The target is UPF0102 protein JOZ60_06690, from a Verrucomicrobiota bacterium.

Target sequence: MGEKIAADYLRRNGFRILYKNFRSRRGGEIDLVCRDRREETLVFVEVKTRTTDAFGPPYAGLIQAQQDRIIQGAKEWLRLLNDPRVPYRFDVVEVLLKPTTRVHLIRGAFQMPDDIYW

Starting minibinder: MKKKLTQAQRLRKIRRIVRRELRTRRGRRASRAALRRRLREAVERELGGDIDFDMDLEALIEEFVEILARA

Co-folded model of the target and the binder:
């Protein structure tokens, strides 16, 4: 439910959805792999779905374990492209289902660590 | 018996097909629309039933064409 809403939102906002639910052998997980056509940038998207906004502030951040899984998936995707010049970023899409459906895109929610071994 | 390809194996196979077709004279000379049609046909022929619902095949083909044509 939330992933479809997020994908539809991103398409309306100039993103091309390339792949959904990408999983790597090393436990990487990416909800949506996209191209931001306006920025000409590959975007690895995590979708967070909430039923109300009563659970705290909008987007309080991803815990490190979630970031690590997304980073591992992104590294696998980038290795498949085999082109080190491809610009990329990590976004979060929050989907609030109640009281009405609202979507919030958080661009550049976190960064690839400075890891020279990937 | 068919072997089920992983997501990564499917992506590598699509990339390989796109690279191959871009390197032919016909691929280098084709209009963008004709190239996309040929690539889709080649991918469907060579992957067959291994195309999954999680991928947008047209978008992936375009992505690989854009990346690989620069190289």
């Amino acid at each position: 439910m939330g992933e479809k809403i997020a994908a539809d939102y991103l398409r309306r906002n100039g993103f091309r959805i390339l792949y959904k639910n990408f999983r790597s052998r090393r436990g990487g997980e990416i909800d949506l792999v996209c191209r931001d056509r306006r920025e000409e940038t590959l975007v690895f998207v995590e979708v967070k779905t909430r039923t109300t906004d009563a659970f705290g502030p909008p987007y309080a951040g991803l815990i490190q374990a979630q970031q690590d899984r997304i980073i591992q998936g992104a590294k696998e995707w980038l290795r498949l492209l085999n082109d080190p010049r491809v610009p990329y970023r990590f976004d979060v899409v929050e989907v609030l289902l109640k009281p009405t459906t609202r979507v919030h895109l958080i661009r550049g929610a976190f960064q690839m660590p400075d890891d020279i071994y990937w | 018996m068919k072997k089920k390809l992983t997501q990564a194996q499917r992506l590598r196979k699509i990339r390989r097909i796109v690279r191959r077709e871009l390197r032919t004279r016909r691929g280098r000379r084709a209009s963008r629309a004709a190239l996309r049609r040929r690539l889709r046909e080649a991918v469907e022929r060579e992957l067959g039933g291994d195309i999954d619902f999680d991928m947008d095949l047209e978008a992936l083909i375009e992505e690989f064409v854009e990346i690989l044509a620069r190289a």

Every structure and outcome here is a computed prediction, not a laboratory measurement.

## Mutant 1

In the binder's third helix, Met55 touches target Tyr19, Asp56 hydrogen-bonds to target Leu18 backbone to backbone, Glu63 salt-bridges target Arg35, and Phe64 meets target Leu81. With M55V, D56S, E63A and F64Y, is predicted binding stronger, weaker or unchanged?

Far weaker, so the starting design remains the current lead. No reliable binding arrangement emerges. Alanine cannot form the salt bridge, which may contribute.

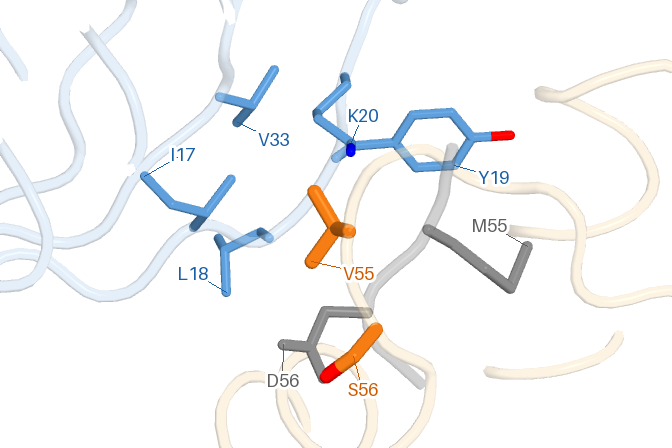
M55V and D56S, overlaid on the earlier pose near target Leu18 and Tyr19, with old side chains gray, new ones orange and target residues blue. Here and below, any dashes link polar atoms that lie close in one sampled model; some don't hold up in repeat predictions, and the text doesn't count them.

## Mutant 2

Binder Glu63 touches target Leu18 and Arg35, while terminal Ala71 has no steady partner. How would E63D and A71Q alter the modelled interaction?

They strengthen it, and both are carried forward. The shorter Asp63 keeps the salt bridge, and Gln71 hydrogen-bonds to the backbone of target Leu81 and Asn82. Either change could be responsible.

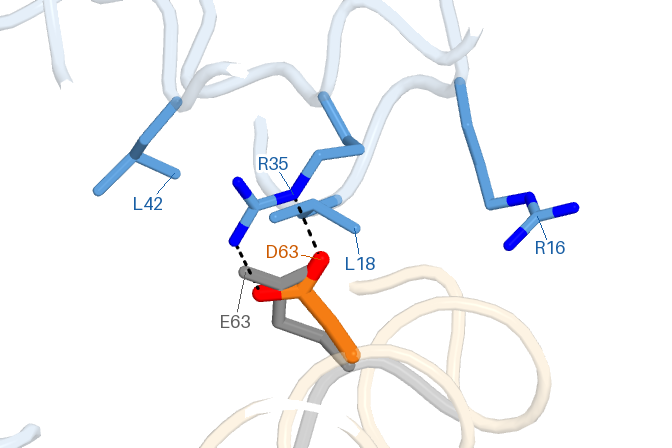
E63D beside target Leu18 and Arg35.

## Mutant 3

Binder Leu11, in the first helix, nestles against target Tyr19, Phe22, Trp77 and Leu80. Loop residue Asp54 touches target Tyr19 and Lys20. Do L11F and D54E bring stronger predicted binding than the current lead's?

No, it weakens sharply. Glu54 preserves its contacts, but Phe11 leaves Tyr19 and Phe22 and picks up target Leu81. The ring may be too bulky for leucine's niche.

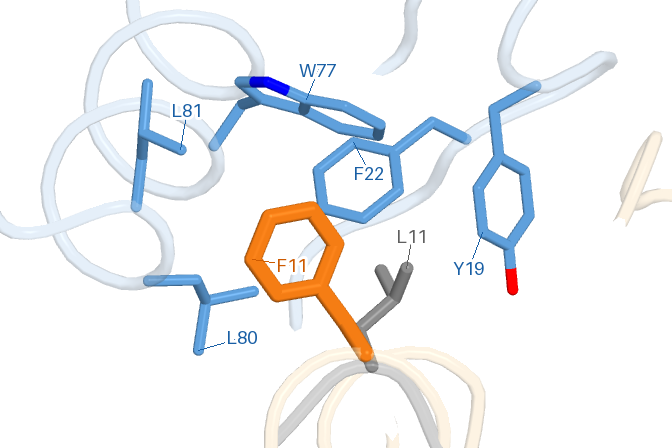
L11F among target Tyr19, Phe22, Trp77, Leu80 and Leu81.

## Mutant 4

Binder Gln7 hydrogen-bonds to the backbone of target Asn21 and Arg23. Binder Arg12, Asp54 and Asp63 meet target Leu80, Lys20 and Arg35, respectively. Which is predicted to bind more tightly, the current lead or a mutant with Q7M, R12W, D54F and D63W?

The lead, by far. The mutant finds no convincing placement, plausibly because hydrophobic side chains cannot replace those hydrogen bonds or the Arg35 salt bridge.

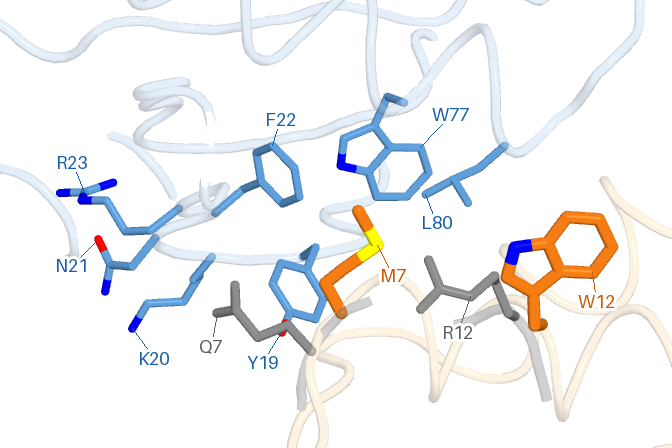
Q7M and R12W near target Asn21, Arg23 and Leu80.

## Mutant 5

Binder Gln7 and Asp54 flank target Tyr19, Leu60 rests on target Trp77, and Phe64 covers target Leu80 and Leu81. Would Q7N, D54K, L60M and F64N make predicted binding better or worse?

Much worse. Met60 still reaches Trp77, but Asn7 loses the bond to target Asn21, and Asn64 has no steady contact. Small, polar asparagine probably covers the leucines poorly.

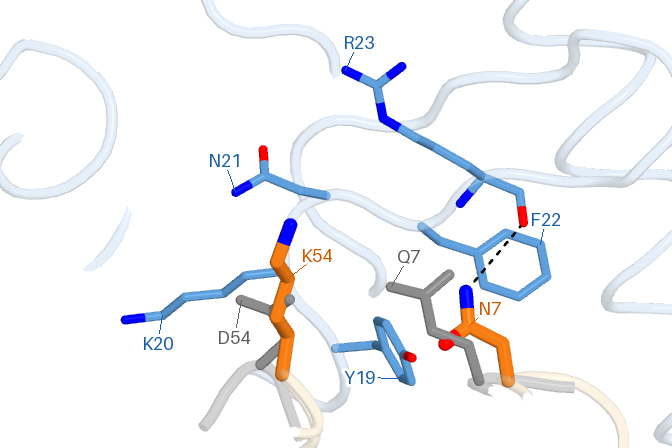
Q7N and D54K near target Tyr19, Lys20 and Arg23.

## Mutant 6

Binder Gly27 and Leu39 lack target partners, while Asp56 bonds to the backbone of target Leu18, and Gln71 to that of target Leu81 and Asn82. Does computed binding improve or decline with G27I, L39I, D56N and Q71A?

Most likely neither, so the lead stays. The isoleucines make no steady target contact. Ala71 loses its bonds while Asn56 adds one to target Ile17's backbone, so the effects may be small or may cancel.

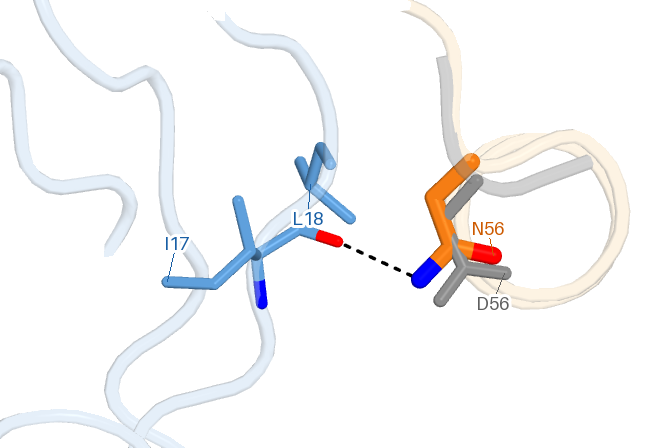
D56N beside target Ile17 and Leu18.

## Mutant 7

Binder Gln7 bonds to the target's backbone, Leu11 and Arg12 both touch target Leu80, and Glu62 salt-bridges target Arg16. Where do Q7M, L11M, R12E and E62Q put predicted binding: stronger, weaker or level?

Far weaker. Met7 lacks the hydrogen bonds, Met11 loses target Tyr19 and Phe22, Glu12 leaves Leu80, and Gln62 only grazes Arg16. A loosened first helix is a likely cause.

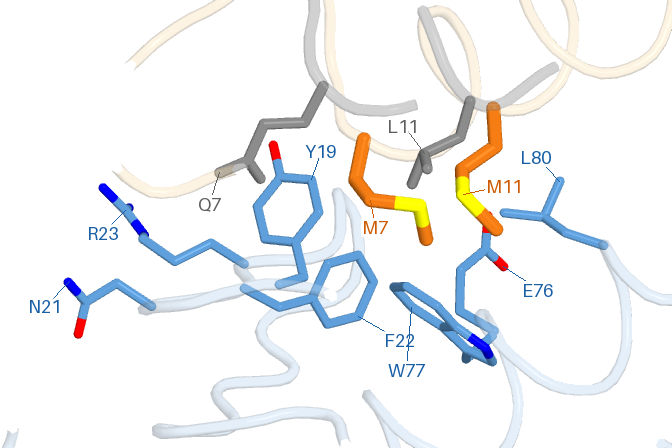
Q7M and L11M near target Tyr19, Phe22 and Trp77.

## Mutant 8

Binder Asp52, in a loop, hydrogen-bonds to target Tyr19, and Glu62 pairs with target Arg16. What would D52E and E62D do to the predicted interaction?

Probably nothing, and neither is kept. Asp62 retains the salt bridge, while Glu52 loses its hydrogen bond, suggesting that bond matters little.

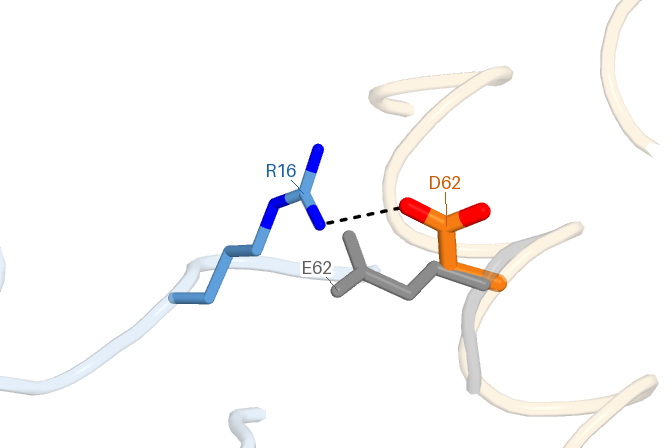
E62D beside target Arg16.

## Mutant 9

Binder Arg15 bonds to target Leu80's backbone, Met55 touches target Tyr19, Asp56 bonds to target Leu18, and Ile67 contacts target Leu81 and Val86. Do R15Q, M55E, D56T and I67V tighten predicted binding?

Yes, and this mutant becomes the current lead. Gln15 keeps the hydrogen bond, Val67 keeps Leu81, and Thr56 settles against target Ile17 and Leu18. Threonine's methyl group may suit those hydrophobic neighbours. However, binder positions 52, 54 and 55 all lose Tyr19, so the contacts do not fully explain the gain.

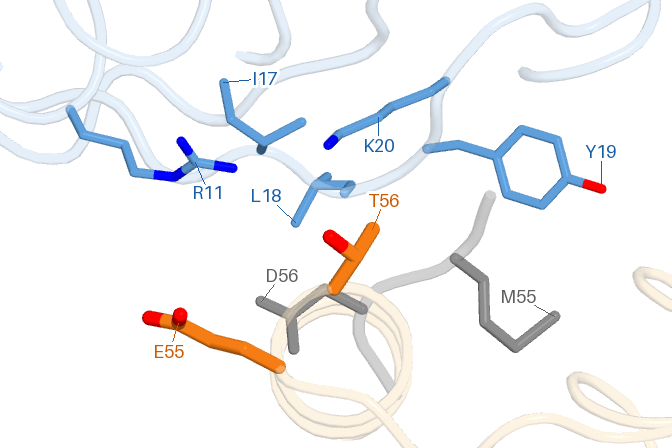
D56T and M55E near target Ile17, Leu18 and Tyr19.

## Mutant 10

Binder Gln15 bonds to target Leu80's backbone, and Leu68 brushes target Leu81. Which has the tighter modelled binding, the Q15W and L68W mutant or the current lead?

The lead, by a wide margin. Trp15 lies against target Trp77, Leu80 and Leu81 but loses the hydrogen bond, and Trp68 finds no partner. Binder Leu60 also leaves target Leu18, hinting that the added bulk disturbs the fit.

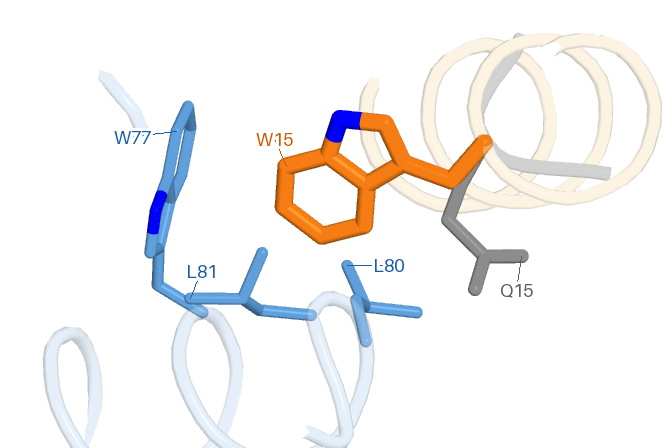
Q15W against target Trp77, Leu80 and Leu81.

## Mutant 11

Binder Arg12 leans on target Leu80, Arg19 and Glu62 graze target Leu81 and Arg16, and Glu66 has no partner. Is a mutant with R12A, R19M, E62Q and E66K expected to bind better or worse?

Far worse, with no dependable complex. Alanine may be too short to reach Leu80, and removing two acids while adding lysine may be unfavorable near target Arg16 and Arg35.

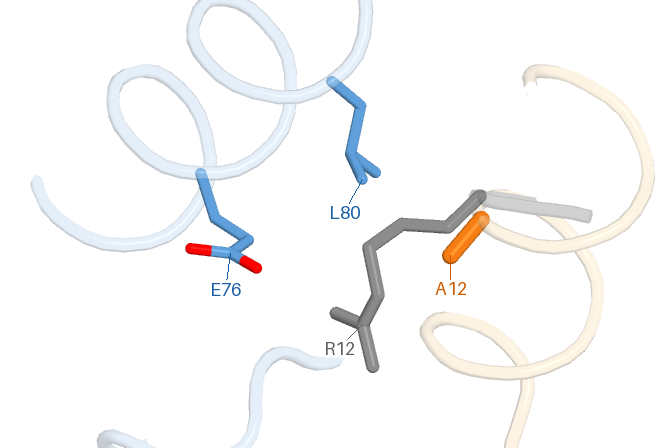
R12A near target Glu76 and Leu80.

## Mutant 12

Binder Arg19 skims target Leu81, while Leu60 spans target Leu18 and Trp77. Does predicted binding get worse or better with R19H and L60R?

Much worse, and the binder has no well-defined position. Forcing a charge between two hydrophobic residues is the likelier problem, though L60R is not tested alone.

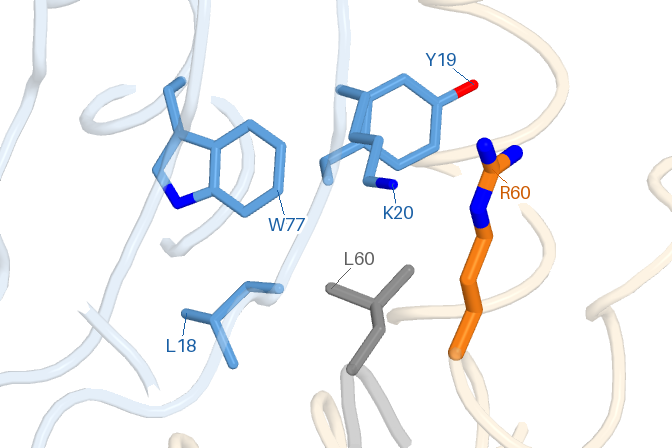
L60R near target Leu18 and Trp77.

## Mutant 13

Binder Arg12 rests on target Leu80, and Arg19 lightly touches target Leu81. Do R12K and R19F leave computed binding stronger, weaker or the same?

Weaker. Lys12 hardly reaches Leu80, and Phe19 has no steady contact. Lysine keeps the charge, so arginine's length and flat tip may be what count at position 12.

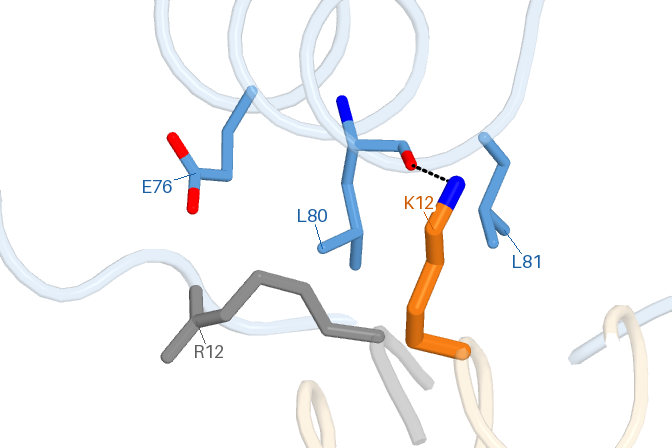
R12K near target Glu76 and Leu80.

## Mutant 14

Binder Gln7 bonds to target Asn21 and Arg23, Thr56 touches target Ile17 and Leu18, Leu60 spans target Leu18 and Trp77, and Glu66 is free. How would Q7M, T56N, L60T and E66I affect the predicted interaction?

They weaken it greatly. Met7 loses both hydrogen bonds, Asn56 moves to target Lys20, and Ile66 stays unpartnered. Thr60 trades packing on Leu18 for a bond to its backbone. Both helices probably lose some hold.

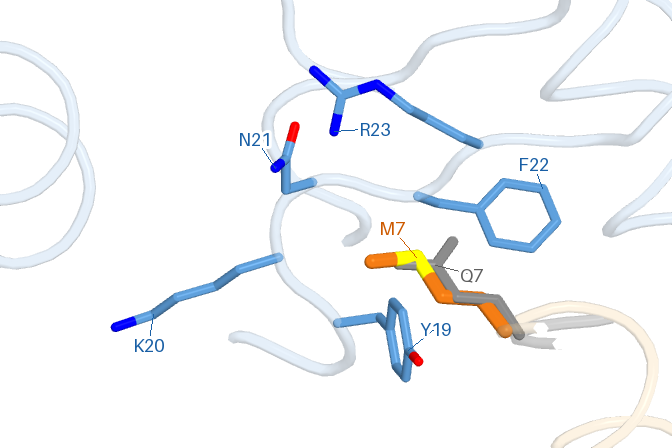
Q7M beside target Asn21, Phe22 and Arg23.

## Mutant 15

Binder Leu60 bridges target Leu18 and Trp77, while Glu66 has no steady partner. Do L60S and E66G improve on the current lead's predicted binding?

No, it falls steeply. Ser60 no longer reaches Trp77, and binder Thr56 slips off Leu18. Serine likely leaves a gap, and flexible glycine may also destabilize the helix.

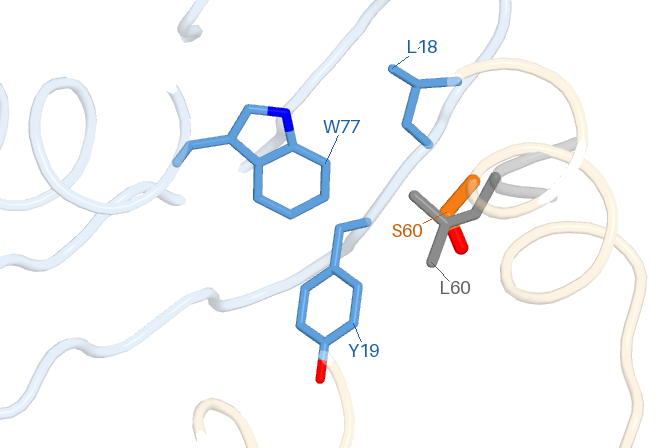
L60S near target Leu18 and Trp77.

## Mutant 16

Binder Glu62 only grazes target Arg16, and Phe64 sits on target Leu81. Which is predicted to bind more tightly, the E62Q and F64Y mutant or the current lead?

Neither; they look equivalent, and the lead stays. Tyr64 keeps an aromatic ring on Leu81, and binder Glu66 pairs with Arg16, perhaps standing in for the lost acid.

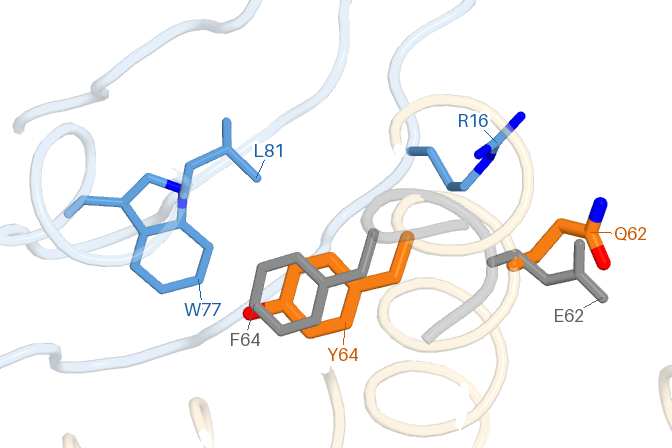
F64Y and E62Q near target Leu81 and Arg16.

## Mutant 17

Binder Leu11 fills its hydrophobic niche, Asp63 salt-bridges target Arg35, Glu66 is free, and Val67 touches target Leu81. Would L11I, D63T, E66D and V67F give better or worse modelled binding?

Far worse. Ile11 keeps leucine's partners and Asp66 takes over the salt bridge from position 63, so the contacts explain little. Phe67 shifts to target Val86 and binder Gln71 loses Leu81, which may reflect crowding.

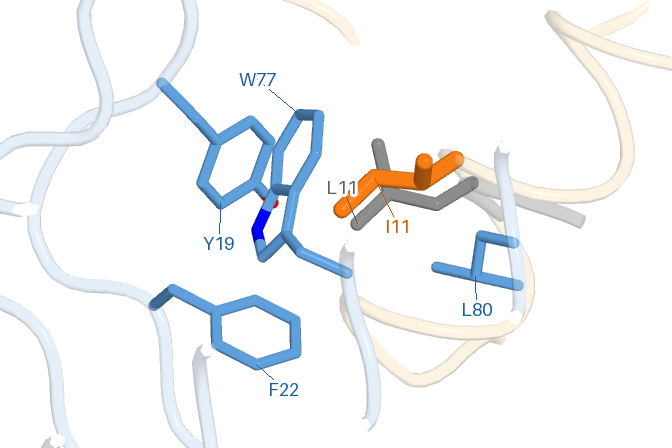
L11I among target Tyr19, Phe22, Trp77 and Leu80.

## Mutant 18

Binder Ala8, Leu57 and Glu66 have no steady target contacts, and Leu68 brushes target Leu81. Does predicted binding rise or fall with A8E, L57M, E66M and L68I?

It rises, and all four changes enter the current lead. Glu8 touches target Ser24, bonds to target Arg25's backbone and salt-bridges its side chain, despite lying near acidic target Glu76. Met66 lies along target Arg35, and binder Glu62 regains target Arg16. Met57 and Ile68 lack steady partners. The new grip on the Arg25 loop is a plausible, though unisolated, cause.

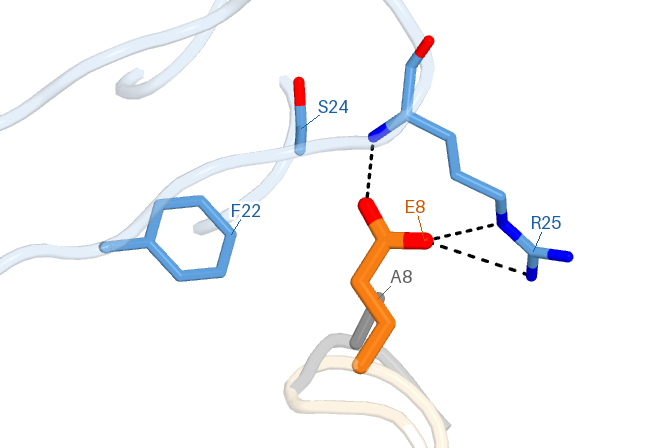
A8E beside target Ser24 and Arg25.

## Mutant 19

Binder Gln7 bonds to target Asn21 and Arg23, Arg10 skims target Tyr19, and Arg12 and Phe64 both touch target Leu80. With Q7R, R10L, R12K and F64T, is expected binding stronger, weaker or unchanged?

Far weaker, with no trustworthy arrangement. Arg7 may not fit where glutamine bonds, and threonine probably cannot replace the ring at position 64.

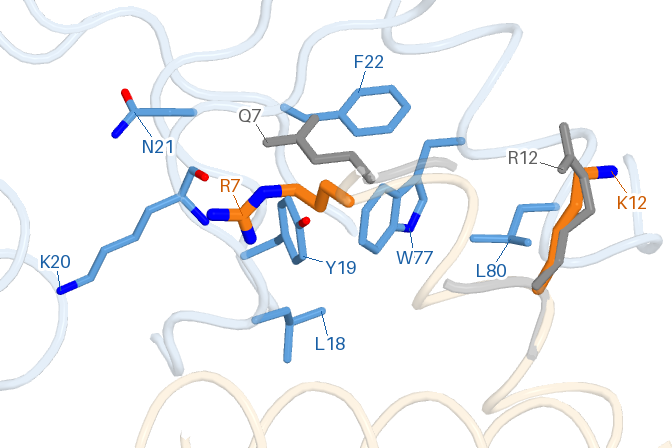
Q7R and R12K, overlaid on the earlier pose near target Asn21, Phe22 and Leu80.

## What the target wants

The best design is mutant 18, which also carries the changes from mutants 2 and 9 and is predicted to bind far better than the start.

Final sequence: MKKKLTQEQRLRKIQRIVRRELRTRRGRRASRAALRRRLREAVERELGGDIDFDETMEALIEDFVMVIARQ

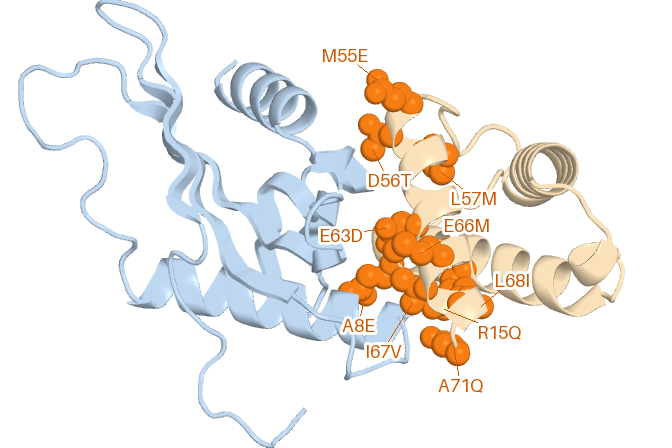
The whole final complex, with the target pale blue, the binder pale orange and side chains that differ from the start as orange spheres.

Every mutant combines changes, so these preferences are inferences. The predictions favor a closely fitted hydrophobic centre: binder Leu11 against target Tyr19, Phe22, Trp77 and Leu80, binder Leu60 across target Leu18 and Trp77, and phenylalanine or tyrosine at binder position 64 on target Leu81. Binder Thr56, Val67 and the long Arg12 extend this packing.

Around that centre, they favor binder Gln7 and Gln15 bonding to the target's backbone, and binder Glu8 and Asp63 facing target Arg25 and Arg35. Binder positions 52, 62 and 71 appear more forgiving. They disfavor replacing Gln7, Leu11 or Arg12, putting small polar or charged residues at 60, losing the ring at 64 or the acid at 63, and adding large rings at 15 or 67.